# Mutating a minibinder against a DivIVA domain-containing protein

The target is a DivIVA domain-containing protein from Microbacterium.

Target sequence: MRSGDIRLKQFGEGPTGLFRFFSERFQADEVDEFLEQCARSLEAGERGFANAPLRGDDIVVKQFRYTRVGRGYDPDEVDDYLDEIVVALREYEMPTEAAEA

Starting minibinder: SIAERLLTGLRAALAAVESAPGRDSTDGQLLGLFVERTIAAVLYTVDNAGRFSEDAVERRYAHYAPRLDKARRRLREFLPRVAQ

Predicted starting complex, target first:
């Protein structure tokens, strides 16, 4: 997995029409903003920079708002993708760079 | 409580993945993260329950409970195949 893959990722928005009022999804804007931080973090690892905005543990604990209206992503697809990002990002993480040096 | 039951089951599942042969495989790491993220979501809901309506808290737990069942199923499939 590379940082560019994250920027191209598209999620299912779950049920459409009336059925979306019976399903809760992650708020799409919040997911999009967080995924850009994930992409920048993975890019920093790829380039050997010490300025990654996120560590894997930050992704593990991230929580999104649920929504029944507006743009929302399927929570299971988002969570599965975040887990893939954590595995990839942790390959670059040996010491704790963001909290100490 | 629902949160305590979820956490007990999820923490047991995580410990089982972490002690299993093949825990460092891609499948083992992804299963472990699936369980870890679910634990984090439950703890977040517990810590922030006062900021949510009671309906929102219940919907979050209704979302997380099937993840425990999925984790247990995936763990059963993972353990026998990895040991062989």

Every structure and every effect on binding described here is computed rather than measured.

## Helix 2 and its surroundings

What is the net effect of T26R/A40V on binding? On binder helix 2, T26 has no steady target contact, while A40 grazes target V60, V61 and Q63.

Prediction: A net gain, making this the working design. R26 brushes target E84 and V87, V40 rests against target V61, and binder E36 now meets target V60. Valine plausibly fits this hydrophobic patch better, though either mutation could be responsible.

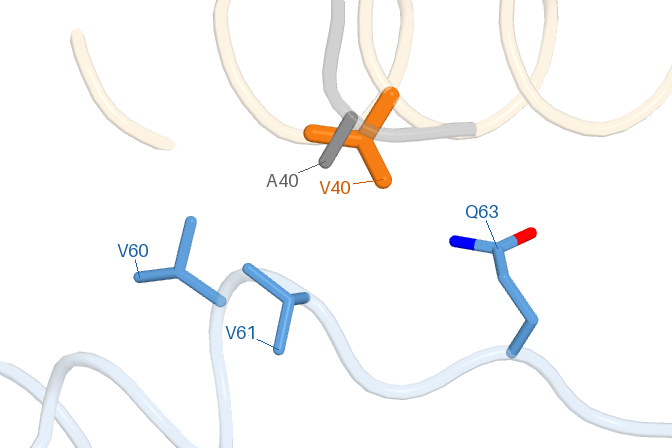
A40V beside target V60, V61 and Q63, with the old side chain gray, the new one orange and target residues blue. In every panel, a dashed line is a polar contact in that particular model; the text follows the consensus of the predictions, so the two can differ.

Is Q29N/E36D likely to strengthen binding? Binder Q29 lies against target V87, and E36 against target V60.

Prediction: No, it probably weakens it greatly. Both replacements only skim those valines. Each keeps its functional group but loses a methylene, so reach seems to matter at one or both positions.

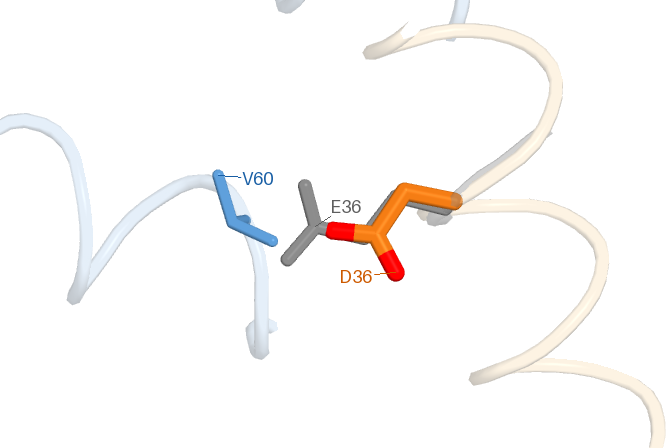
E36D beside target V60.

Would L30E/Y64R outcompete the working design? Binder L30 covers target D83, E84 and V87, while Y64, on helix 3, grazes target Y66.

Prediction: No, plausibly it would lose. R64 gains a hydrogen bond to target Y66 and a salt bridge to D79, but E30 retains only V87. Repulsion from the target's D83 and E84 may outweigh the gains.

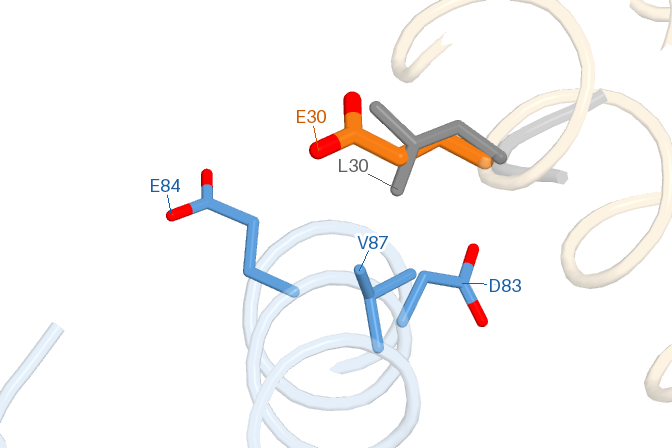
L30E beside target D83, E84 and V87.

Is Q29V/Y44P a stronger binder, a weaker binder or no change? Binder Q29 contacts target V87, and Y44 leans on target Q63.

Prediction: A weaker binder. V29 hardly reaches V87. P44 still meets Q63, but binder R59 and R60 lose hold of target E24 and Y66, respectively. Proline may distort helix 2 and shift its neighbor.

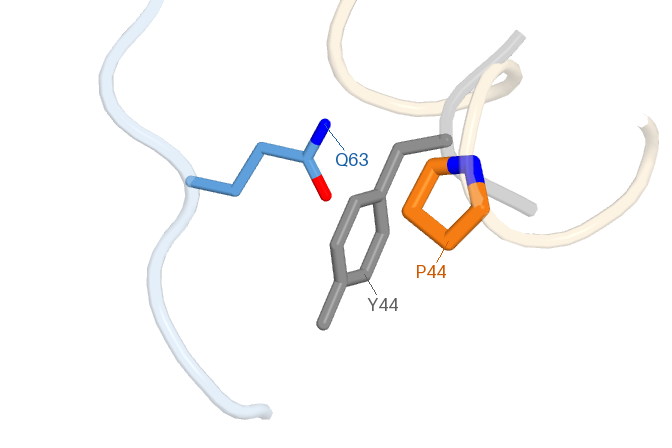
Y44P beside target Q63.

## Around the target's V60 and V61

What does L33W/R37K do to binding overall? Binder L33 sits against target D83 and V86. R37 hydrogen-bonds to the target backbone at I59, V60 and K62, lies against V60 and forms a salt bridge with D79.

Prediction: A large net loss, with no reliable bound arrangement. Lysine keeps the charge but lacks arginine's broad hydrogen-bonding group, and tryptophan may be too bulky. Either could explain it.

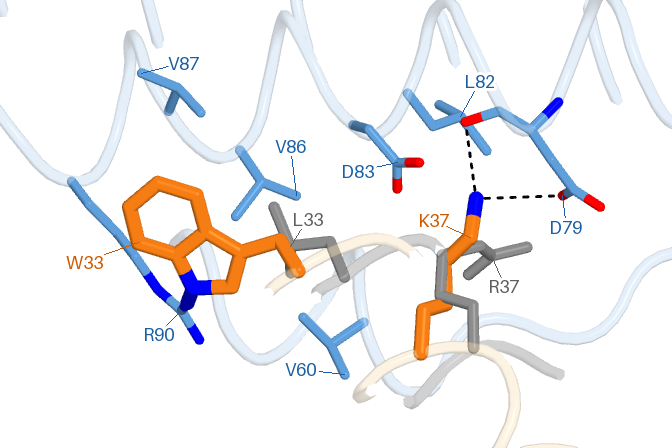
L33W/R37K among target V60, D79, D83 and V86.

Should R26D/R37N strengthen binding? Binder R26 lightly touches target E84 and V87, while R37 links the target backbone to D79.

Prediction: No, it probably weakens it sharply, and the binder cannot be confidently placed. Asparagine is presumably too short, as well as uncharged, to replace arginine, and D26 may repel target E84.

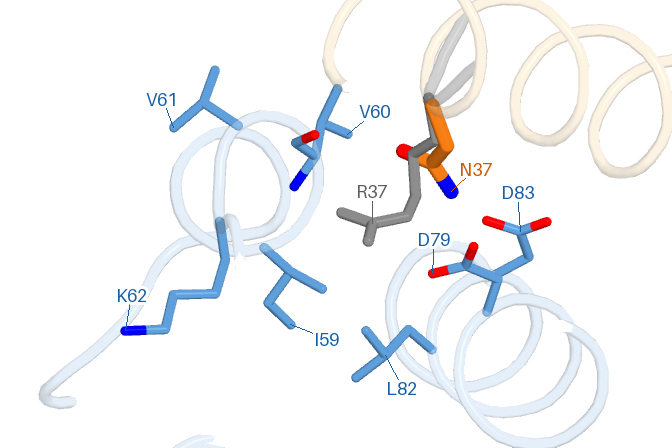
R37N, laid onto the earlier design's pose, near target I59, V60, K62 and D79.

Would R37W/R59V beat the working design to the target? Binder R37 holds the target backbone and D79. R59 pairs with target E24 but also lies against the like-charged R68.

Prediction: No, plausibly it would lose badly. No dependable complex emerges. Tryptophan cannot reproduce arginine's polar network, and valine cannot form a salt bridge, which may outweigh any relief from repulsion.

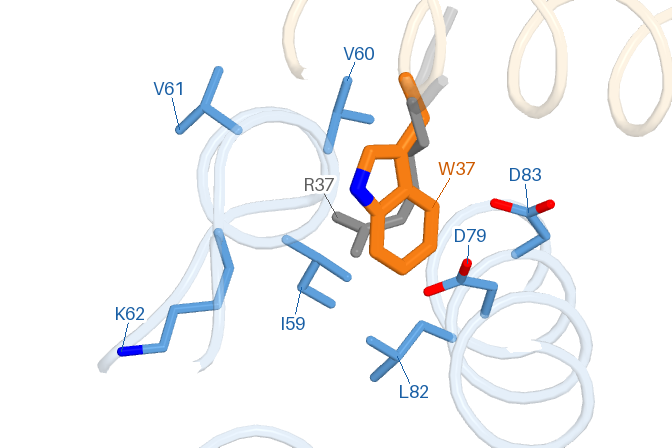
R37W near target I59, V60, K62 and D79.

Where does R26T/V40R belong: stronger, weaker or unchanged? Binder R26 skims target E84 and V87, and V40 contacts target V61.

Prediction: Weaker. T26 has no steady contact, R40 spans target V60 and V61, and binder R37 loses its hydrogen bond to the target's K62 backbone. The cost could come from removing R26 or from disturbing R37.

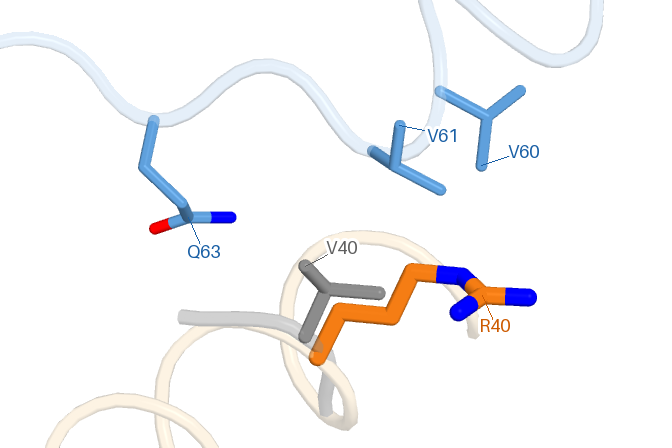
V40R beside target V60, V61 and Q63.

What is the net effect of V40M/R60Y? Binder V40 rests on target V61, and R60 on target Y66.

Prediction: A net loss in binding. Both replacements keep those partners, and binder H63 also settles against Y66, so the contacts do not explain the decline.

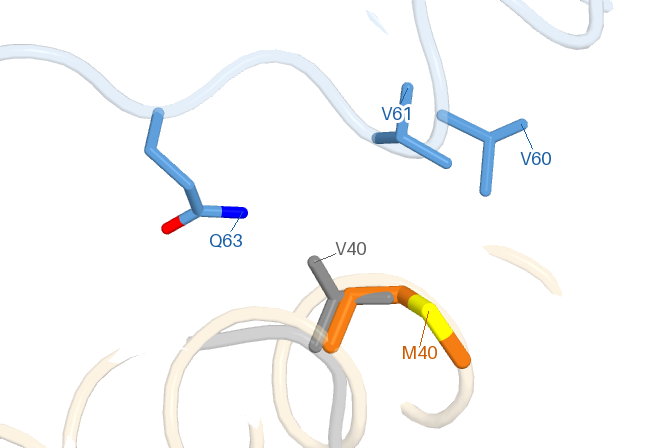
V40M beside target V60, V61 and Q63.

Is R37N/V40R likely to tighten binding? Binder R37 bonds to the target backbone and D79, while V40 touches target V61.

Prediction: No, it probably weakens it severely, leaving no trustworthy pose. Every design replacing R37 so far shares this fate, which suggests its network is central, although each also carries another mutation.

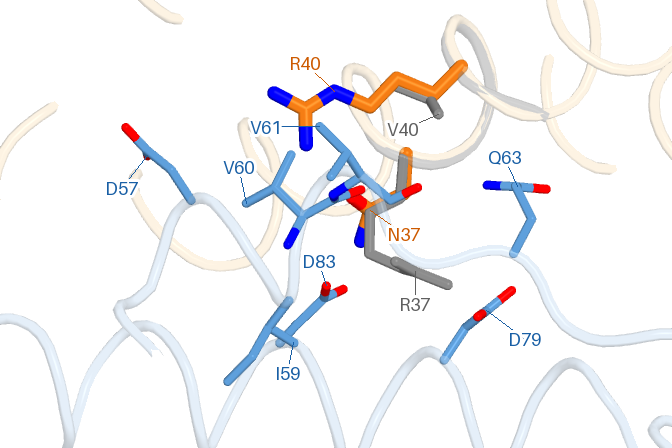
R37N/V40R, laid onto the earlier design's pose, near target V60, V61 and D79.

Would L33F/R60G outcompete the working design? Binder L33 nestles against target D83 and V86, and R60 against target Y66.

Prediction: No, plausibly it would lose by a wide margin. Its placement on the target is uncertain. Phenylalanine may crowd a leucine-sized space, while glycine removes a contacting side chain and may destabilize helix 3.

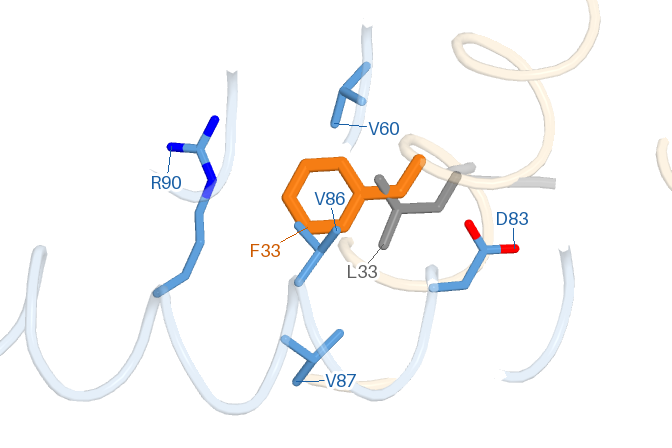
L33F among target V60, D83, V86 and V87.

## Helix 3 and the target's acidic residues

Does V40R/H63R bind more strongly, more weakly or the same? Binder V40 contacts target V61, while H63 only grazes target E24, Y66 and P75.

Prediction: More strongly, and it becomes the working design. R40 covers target V60 and V61. R63 forms salt bridges with target D76 and D79 and hydrogen bonds with Y66 and the P75 backbone, while binder R67 gives up D79. R63's reach and charge are the likeliest explanation, though it is not tested alone.

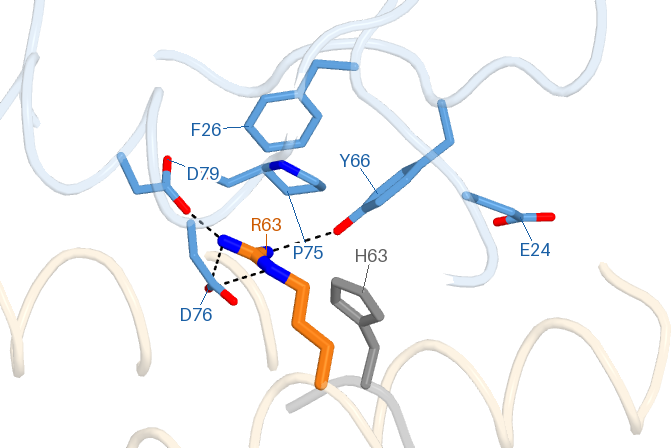
H63R among target Y66, P75, D76 and D79.

How does Y44E/R60Q change binding on balance? Binder Y44 leans on target Q63. R60 contacts target Y66 and now also pairs with E24.

Prediction: A large net loss. E44 hydrogen-bonds to Q63, but Q60 has no steady partner. Binder R37 trades its bonds to the target's I59, V60 and K62 backbone for new ones with D79 and D83, suggesting an unfavorable shift in the pose.

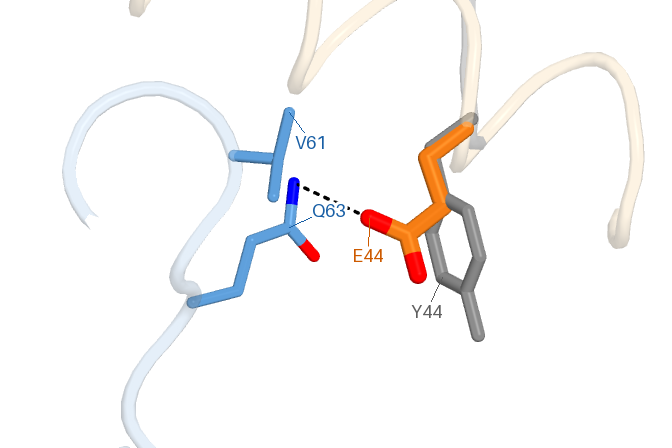
Y44E beside target V61 and Q63, with the old binder laid onto the new pose.

Is R59K/Y64F likely to improve binding? Binder R59 pairs with target E24 close to R68, and Y64 brushes target Y66.

Prediction: No, it is probably neutral, so the working design stays. K59 loses E24 and remains near R68, while F64 still brushes Y66. A new salt bridge from binder D55 to target R68 may offset the loss.

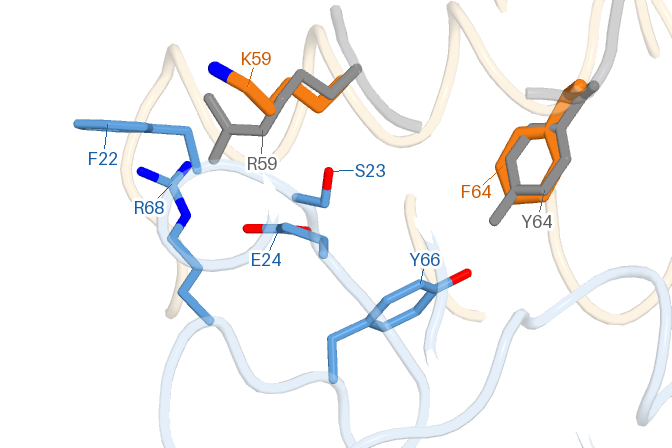
R59K/Y64F near target E24, Y66 and R68.

## Across the binding face

Would L30K/R60E win out over the working design? Binder L30 covers target D83, E84 and V87, and R60 engages target E24 and Y66.

Prediction: No, plausibly it would fall far behind. K30 gains salt bridges with target D80 and E84, but E60 has no stable contact, and binder R63 loses its bridges to target D76 and D79. Repulsion between E60 and target E24 may displace helix 3.

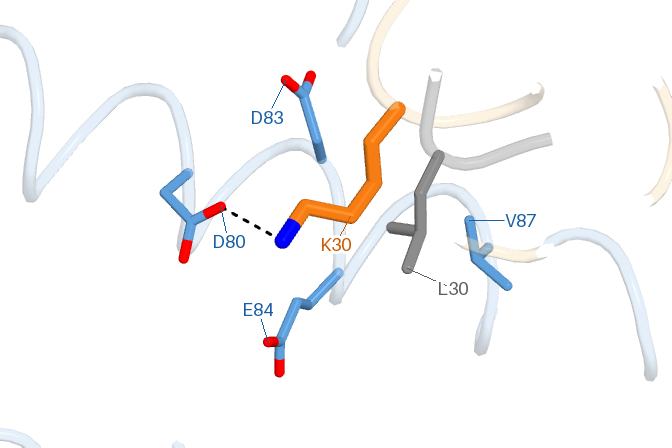
L30K beside target D80, D83, E84 and V87.

Which bin fits E18R/R40V: stronger binder, weaker binder or no change? E18, on binder helix 1, makes no steady target contact, while R40 lies across target V60 and V61.

Prediction: A stronger binder, and the new working design. V40 keeps V61, and binder R37 adds a contact with target L82 and a salt bridge to D83. Valine may leave R37 more room. R18 has no steady partner but could help attract the acidic target from a distance.

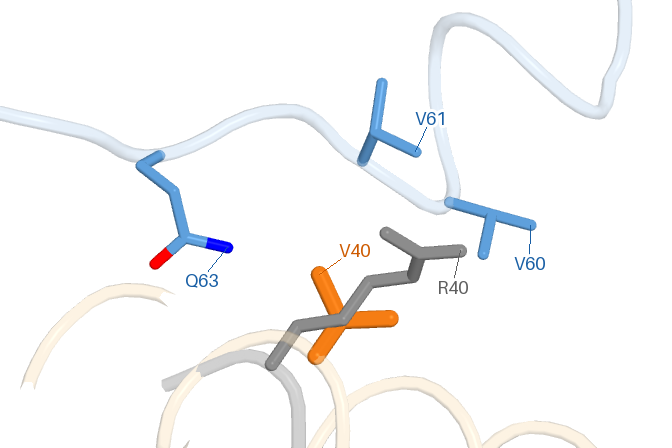
R40V beside target V60, V61 and Q63.

## What this target wants

The best design carries E18R/T26R/A40V/H63R. It has a confidently modelled interface and is predicted to bind far better than the start.

Final sequence: SIAERLLTGLRAALAAVRSAPGRDSRDGQLLGLFVERTIVAVLYTVDNAGRFSEDAVERRYARYAPRLDKARRRLREFLPRVAQ

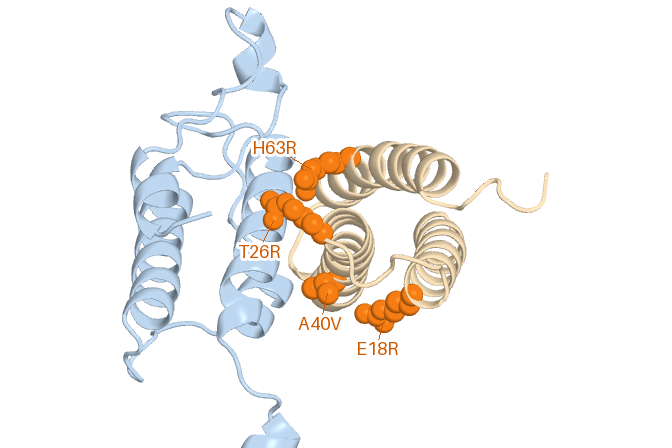
The final complex, with the target pale blue, the binder pale orange and side chains that differ from the start as orange spheres.

The predictions favor arginines that combine charge pairing with hydrogen bonding. Binder R37 links the target backbone around V60 to D79 and D83, while R63 joins target Y66, P75, D76 and D79. In support, binder R59 and R60 pair with target E24, and R67 with target D76 and D80.

Around these, they favor moderately sized hydrophobic side chains: binder L30 and L33 along the target helix from D83 to V87, and V40 against target V61. Binder Q29, E36 and Y44 supply the reach to meet target V87, V60 and Q63, respectively.

Because mutations come in pairs, individual blame is uncertain. Still, the predictions argue against replacing binder R37 or R60, shortening residues 29 and 36, or placing a charge at 30, an aromatic ring at 33, or proline or glutamate at 44. They also suggest that a new salt bridge is worth little if the existing network is disrupted along the way.